A protein surface that mixes exposed hydrophobic side chains with arginines poses a double problem, since a binder must cover the nonpolar groups while leaving each charge either paired or in water. The site studied here, on an antitoxin Xre/MbcA/ParS-like toxin-binding domain-containing protein from Azospirillum, was of this kind, and the binder was a 124-residue nanobody. All structures and binding effects were predicted by computation, and none was measured.

Target sequence: MGDEMTPDEFLPPDARARFDRIRATAREVFGDDYKARYFLVRPHPQLESRRPMALLLTEGDEGVRRVQDILRSHRTAAKG

Starting nanobody: EVQLLESGGGEVQPGGSLRLSCAASGFTFSDAVMSWYRQAPGKQREWVSIITSDGSTSYAESVKGRFTISRDNAKNTLYLQMSSLRAEDTAVYYCARPNIELLVLYGSGGPVYWGQGTLVTVKP

Folding the sequences together gives this model.
Amino acid sequence: MGDEMTPDEFLPPDARARFDRIRATAREVFGDDYKARYFLVRPHPQLESRRPMALLLTEGDEGVRRVQDILRSHRTAAKG
Amino acid sequence: EVQLLESGGGEVQPGGSLRLSCAASGFTFSDAVMSWYRQAPGKQREWVSIITSDGSTSYAESVKGRFTISRDNAKNTLYLQMSSLRAEDTAVYYCARPNIELLVLYGSGGPVYWGQGTLVTVKP
């Protein structure tokens, strides 16, 4: 029997909070939790085909800001 | 079948260097987020470093500036270059594939694949 890791055990410090924060914003923008989670794992053109989750894992607050800017622009485009 | 095999551990003096390797098979290595973890005697396992499929890296504050994670996708190999080693770096080091995509998609991690570990001992 192998040990199962909890989410906090295998993430860099504070990464869980960054994921939760961005997922909440994405859920608000897309109106759908599955779409929000999918956004995090798929390559995005505005991130040079990087995944939003990669930025949240490795770029700290700068990664959060870049991903939030994309979500904000998506909200603006949907209103337009 | 996923297999991860660490090597390169050993005994070193304070200030010394070691390079750890992790040979991976059984999955598409170039697509995977890979990590190093360590567990000192009597302590909980702690994250050391992570490298994403696009090559971006991050490090625990305690090792930043002293350790370098890297990958060679052609050889399916993950590396940890350790320098300026200190007694508190003494631990079993584990290569891991934490499957973070599943955590993000489902809120609880899927199976985390671990190697057997390689012991690093930094003499007091």

Residues were numbered sequentially along each chain, without an antibody scheme, and belong to the nanobody unless assigned to the target. In the starting model, framework residues Y37, W47 and W114 met the target's N-terminal segment, CDR2 lay against target R50, A54, L57 and T58, and CDR3 reached from target F10 and F19 to R37, V41 and R51. Each mutant was made from, and compared with, the best design so far, termed the reference.

The first mutant combined T to Y at position 52, P to M at position 98 and V to M at position 104, and was expected to hurt binding severely. T52 had touched target A54, P98 target F10, and V104 target F19, L40 and V41. The mutant could not be placed reliably. The larger side chains may have crowded the interface, but none could be blamed individually.

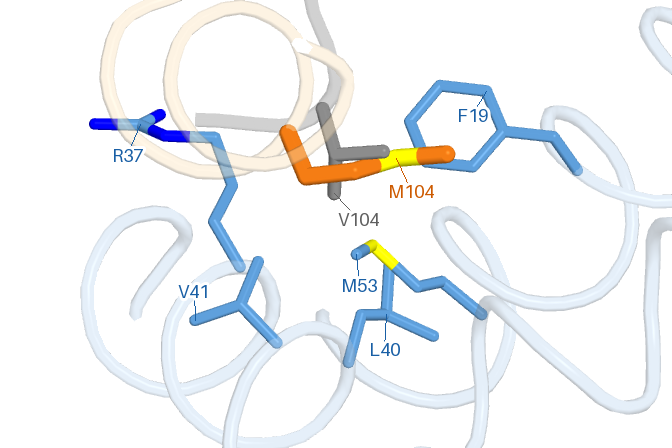
V to M at position 104 near target F19, L40 and V41, with the old side chain gray, the new one orange and target residues blue. Dashes in these pictures mark polar contacts in a single prediction; the description keeps to bonds found in a majority of the models.

Replacing L with I at position 103 was expected to make little difference. Both isomers rested against target P7, F10 and L11, suggesting that this patch tolerated either branching pattern.

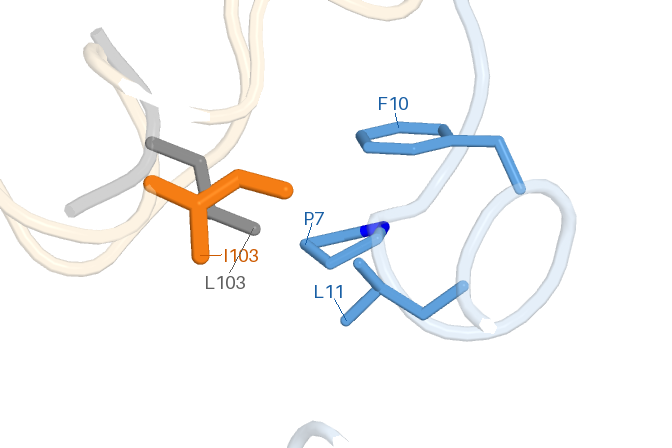
L to I at position 103, beside target P7, F10 and L11.

For L to D at position 105, the prediction was likewise neutral. Aspartate gave up leucine's contact with target V41 and formed a salt bridge with target R37. The nanobody shifted, and E101 lost its bridge to target R51, so gains and losses may have cancelled.

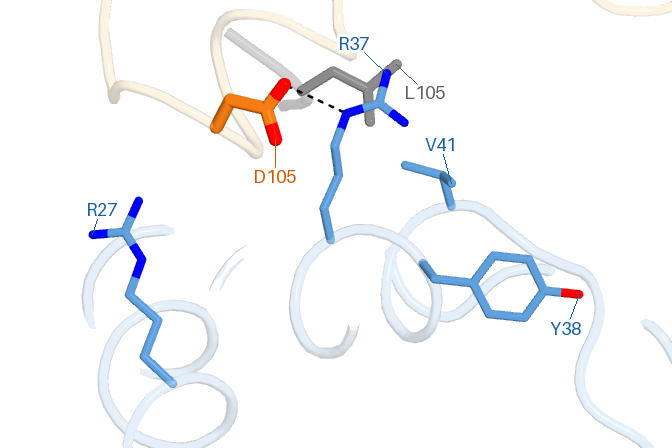
L to D at position 105, with target R27, R37 and V41.

Together, Y to S at position 106 and G to P at position 109 were expected neither to help nor to hurt. Residue 106 only grazed target R37 in either form, and proline lost glycine's marginal contact with target F10. Both positions appeared peripheral in this pose.

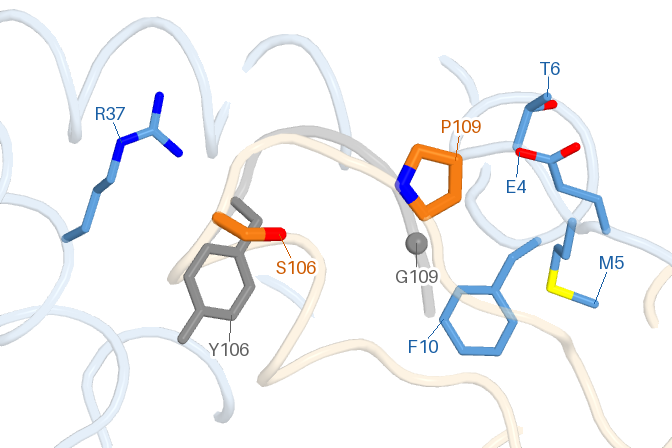
Y to S at position 106 and G to P at position 109, with target E4, F10 and R37.

E to W at position 101 left predicted binding much as it was. The salt bridge to target R51 disappeared, while the indole kept contact with target M53 and reached V41. Nonpolar packing plausibly compensated for the lost charge pair.

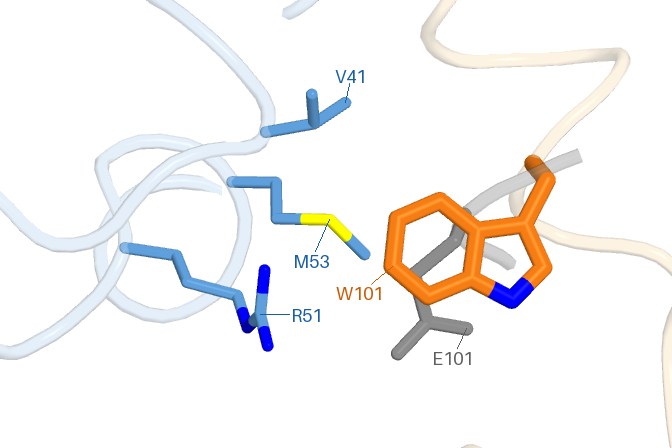
E to W at position 101, among target V41, R51 and M53.

E to D at position 101 was expected to hurt. Aspartate still paired with target R51 but, being one methylene shorter, no longer lay against target M53. It may have held a charge near the interface without the packing that glutamate and tryptophan supplied.

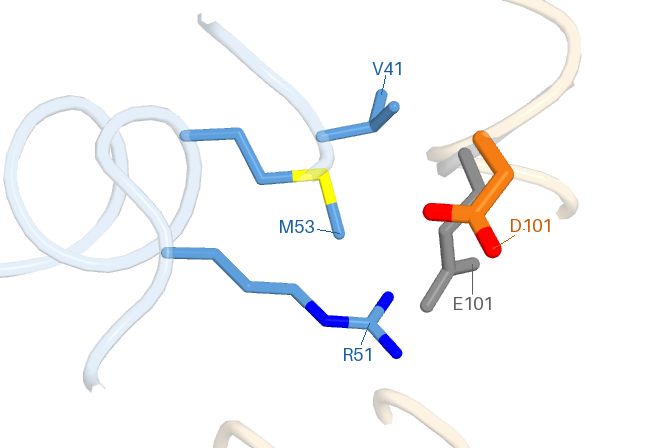
E to D at position 101, among target V41, R51 and M53.

No appreciable effect was predicted for S to Q at position 58. The longer amide side chain touched target T58, as serine had, and found no new partner.

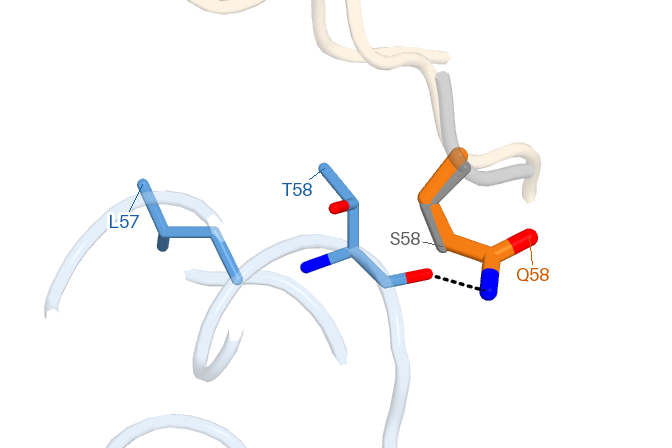
S to Q at position 58, beside target L57 and T58.

The pairing of V to I at position 104 with G to A at position 110 was expected to help, and this mutant replaced the starting design as the reference. I104 stayed against target F19 and L40, while its backbone hydrogen bond moved from target R37 to R23. A110 reached target F10, where glycine had made no lasting contact. The nanobody also repositioned, with E101 switching from target R51 to R37. Each replacement added a little nonpolar bulk that may have improved the fit, although their contributions were not separated.

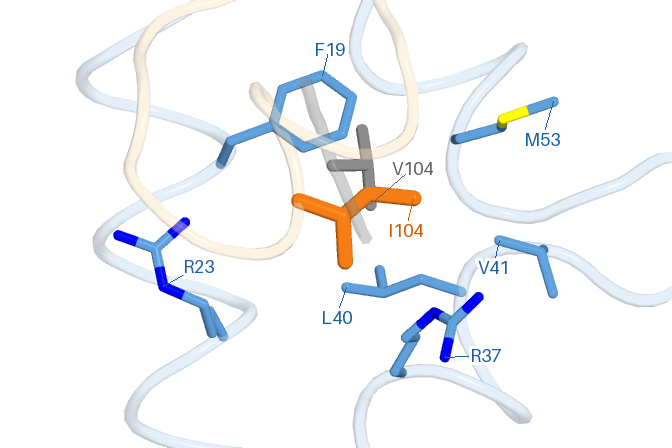
V to I at position 104, with target F19, R23, R37 and L40.

A mutant carrying I to S at position 100, E to V at position 101 and L to Y at position 105 was expected to hurt. Serine lost isoleucine's contact with target M53, and valine could not bridge to target R37. In an altered pose, V101 met target F10, M53 and L57, and Y105 hydrogen-bonded to target D20, but these gains apparently fell short of the losses.

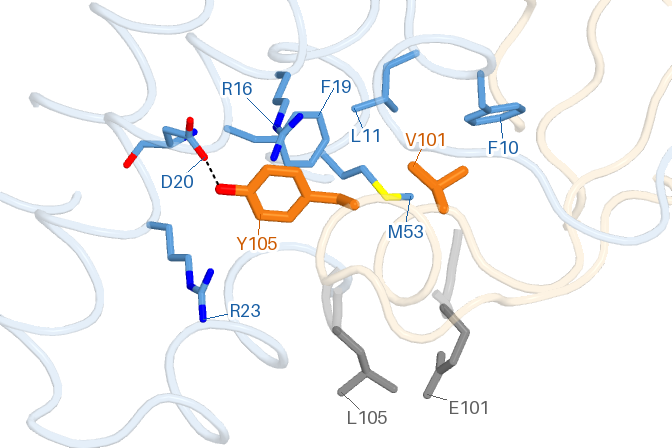
E to V at position 101 and L to Y at position 105 near target F10, D20 and M53, with the old binder superimposed on the new pose.

I to W at position 50 was expected to hurt greatly. Isoleucine had fitted against target P12 and L57. Tryptophan left target P12 for F10 and L11, the nanobody moved, and neighbouring W47 parted from target L11 and P13. The indole was probably too large for this space.

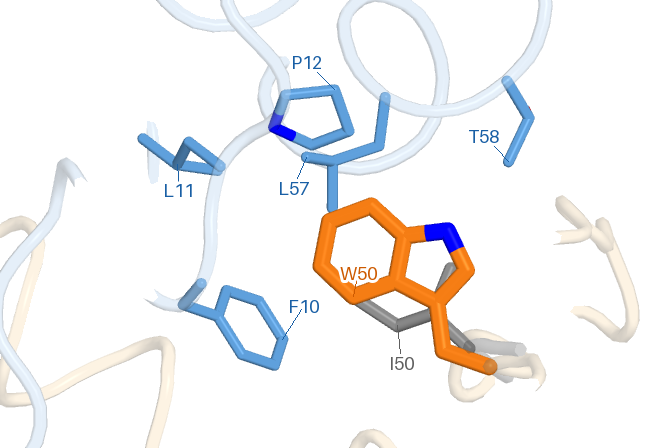
I to W at position 50, among target F10, L11, P12 and L57.

A large loss was also predicted for I to K at position 50 combined with L to I at position 103. I50 had contacted target P12 and L57, and L103 target L11 and F19, but the mutant yielded no dependable complex. Since I103 had been tolerated in the earlier reference, a lysine charge in a nonpolar patch was the likelier cause.

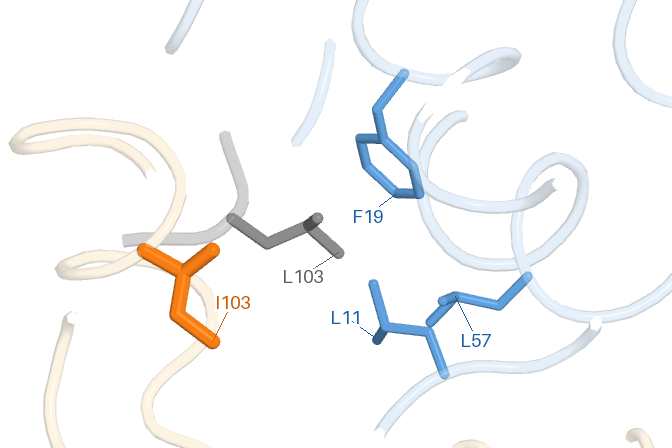
L to I at position 103 near target L11 and F19, with the mutant superimposed on the reference pose.

On its own, D to L at position 54 was expected to hurt badly. Aspartate had formed a salt bridge with target R50, whereas leucine found no stable partner. The pose changed, rearranging contacts as far away as CDR3, which suggested that this charge pair helped to orient the nanobody.

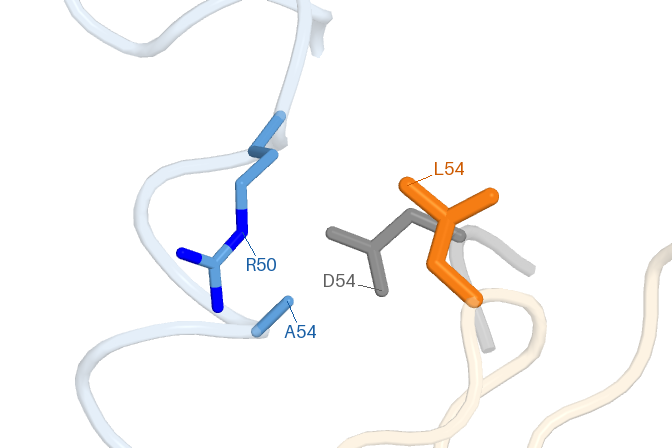
D to L at position 54, beside target R50 and A54.

E to A at position 101 was expected to help, and was carried into the reference. Alanine surrendered the salt bridge to target R37 and made no persistent contact itself. Elsewhere, Y37, P98 and A110 gained contacts with target M5, F10 and E4, respectively. The local contacts did not explain the improvement, although the bridge may have repaid too little of the cost of desolvating glutamate.

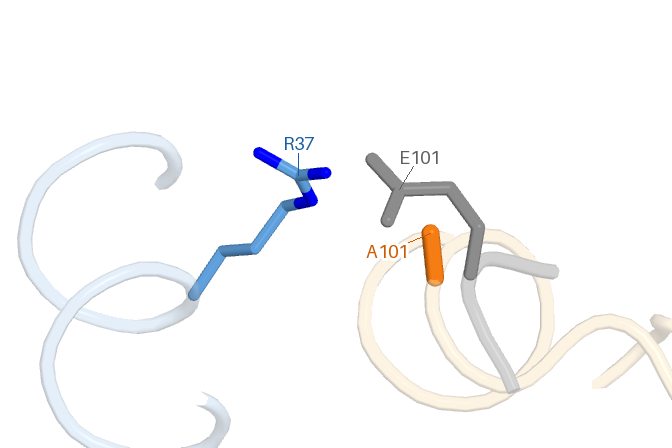
E to A at position 101, beside target R37.

Introducing S to L at position 56 with G to V at position 109 was expected to hurt considerably. Leucine lay against target R50, A54 and T58 but lacked the hydroxyl for serine's hydrogen bond to that arginine. V109 merely brushed target E4, and W47 lost target F10 and L11. The missing hydrogen bond was a plausible cause, though valine may also have strained CDR3.

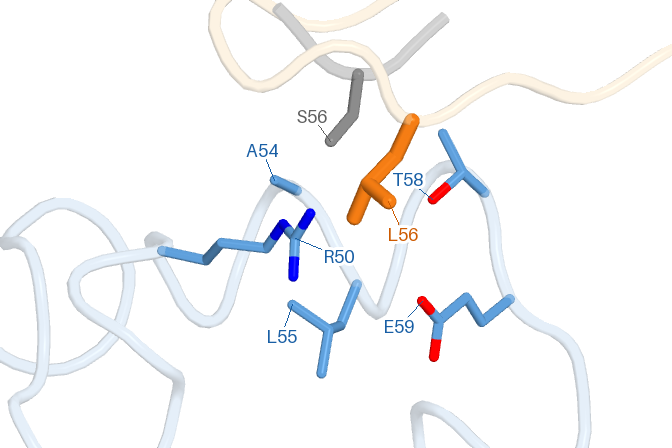
S to L at position 56, with target R50, A54 and T58.

The combination of L to Y at position 103, I to D at position 104 and A to I at position 110 carried a heavy predicted penalty. The original residues had covered nonpolar groups including target F10, L11, F19 and L40, and no trustworthy arrangement emerged for their replacements. A carboxylate facing target F19 and L40 seemed especially unfavorable, but was not examined alone.

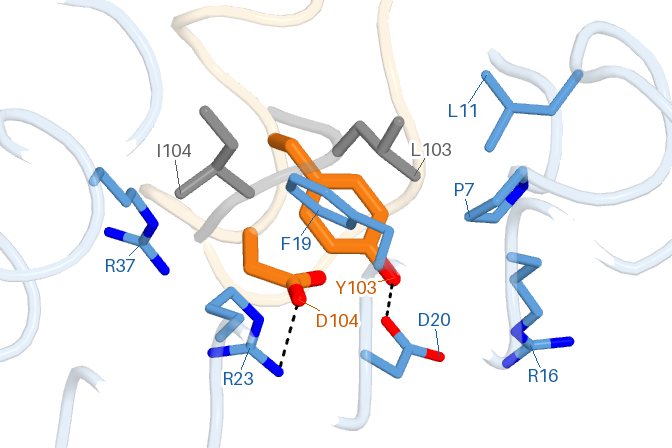
L to Y at position 103 and I to D at position 104, with target L11, F19, R23 and R37.

A to E at position 101, L to W at position 103 and G to P at position 109 were jointly expected to help, and all entered the reference. In a shifted pose, the restored glutamate paired with target R51 and touched M53, unlike the glutamate removed earlier, which had faced target R37. W103 retained leucine's contacts with target L11 and F19 and extended to P7, F10 and R16, as suits a broad ring able to pack on both hydrocarbon and arginine. P109 settled against target E4. The benefit could not be assigned to any one replacement.

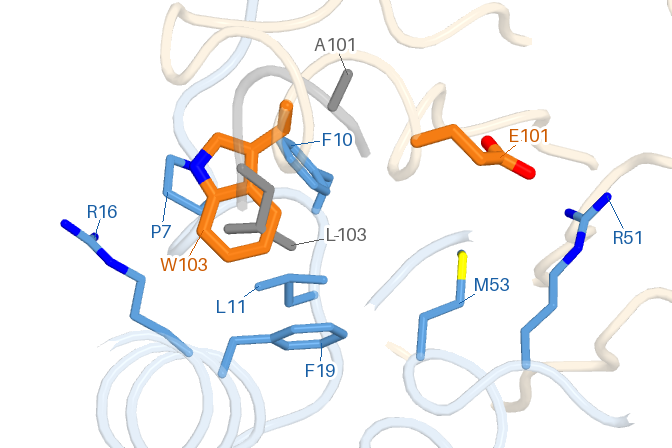
A to E at position 101 and L to W at position 103, with target F10, R16, F19, R51 and M53.

Y to Q at position 106 was expected to be of little consequence, and was not retained. Tyrosine had only skimmed target R37 and glutamine made no sustained contact, again consistent with a peripheral position.

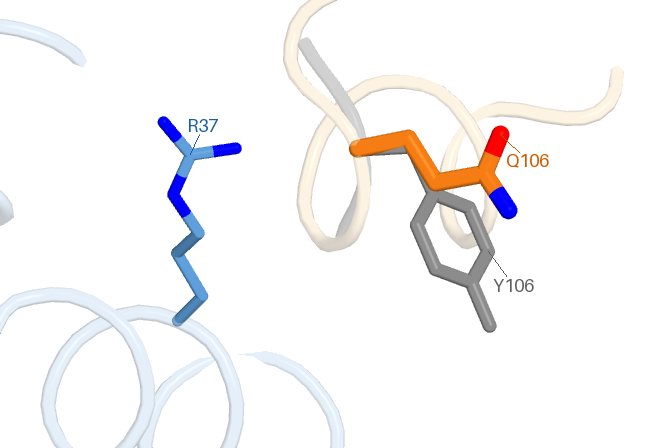
Y to Q at position 106, near target R37.

Combining T to P at position 57, L to Y at position 105 and Y to D at position 106 was expected to hurt sharply. Y105 packed against target Y38 and V41 instead of R37 and V41, while residues 57 and 106 remained marginal. However, W47 lost target P13, and I50 lost target P12 and L57. Proline may have distorted the nearby CDR2 backbone, although its effect was not isolated.

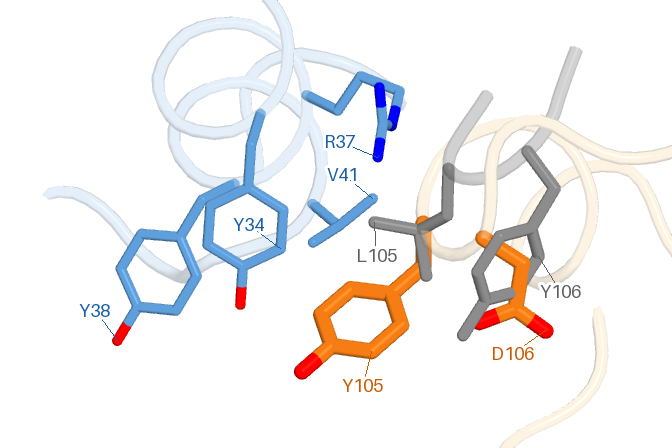
L to Y at position 105 and Y to D at position 106, with target R37, Y38 and V41.

The best design overall was thus the reference bearing W103, I104, P109 and A110, with position 101 returned to glutamate. Its interface was modelled with confidence, and it was predicted to bind far better than the starting nanobody.

Final sequence: EVQLLESGGGEVQPGGSLRLSCAASGFTFSDAVMSWYRQAPGKQREWVSIITSDGSTSYAESVKGRFTISRDNAKNTLYLQMSSLRAEDTAVYYCARPNIELWILYGSPAPVYWGQGTLVTVKP

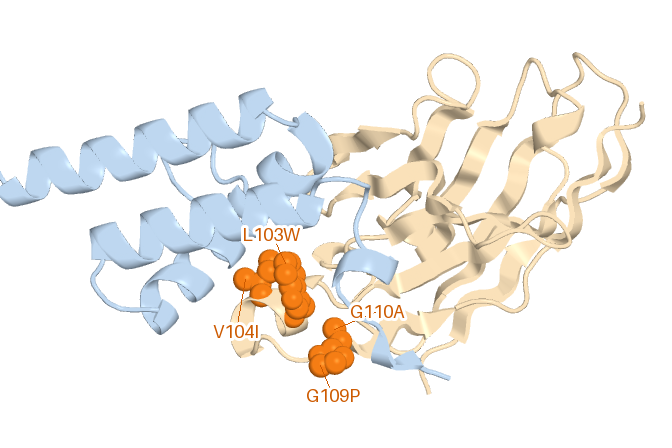
The final complex, with the target pale blue, the nanobody pale orange and side chains that differ from the start shown as orange spheres.

Taken together, the predictions favored a hydrophobic CDR3, with I100 against target F10, L11, M53 and L57, a broad aromatic at 103 over target P7, F10, L11 and F19, and a branched aliphatic at 104 against target F19, L40 and V41. Compact P109 and A110 lay along the target's N-terminal segment, where A110 and V112 made backbone hydrogen bonds. The retained replacements were supported only in combination. In CDR2, the models preferred a moderately sized aliphatic at 50, and a carboxylate at 54 with probably a small hydroxyl at 56 to meet target R50. Position 101 depended on the pose and did not always need a charge, while 58 and 106 tolerated neutral polar replacements. The predictions argued against a bulky ring at 50, aspartate at 101 and removal of the polar partners of target R50, and, less directly, against charges at the hydrophobic positions 50 and 104.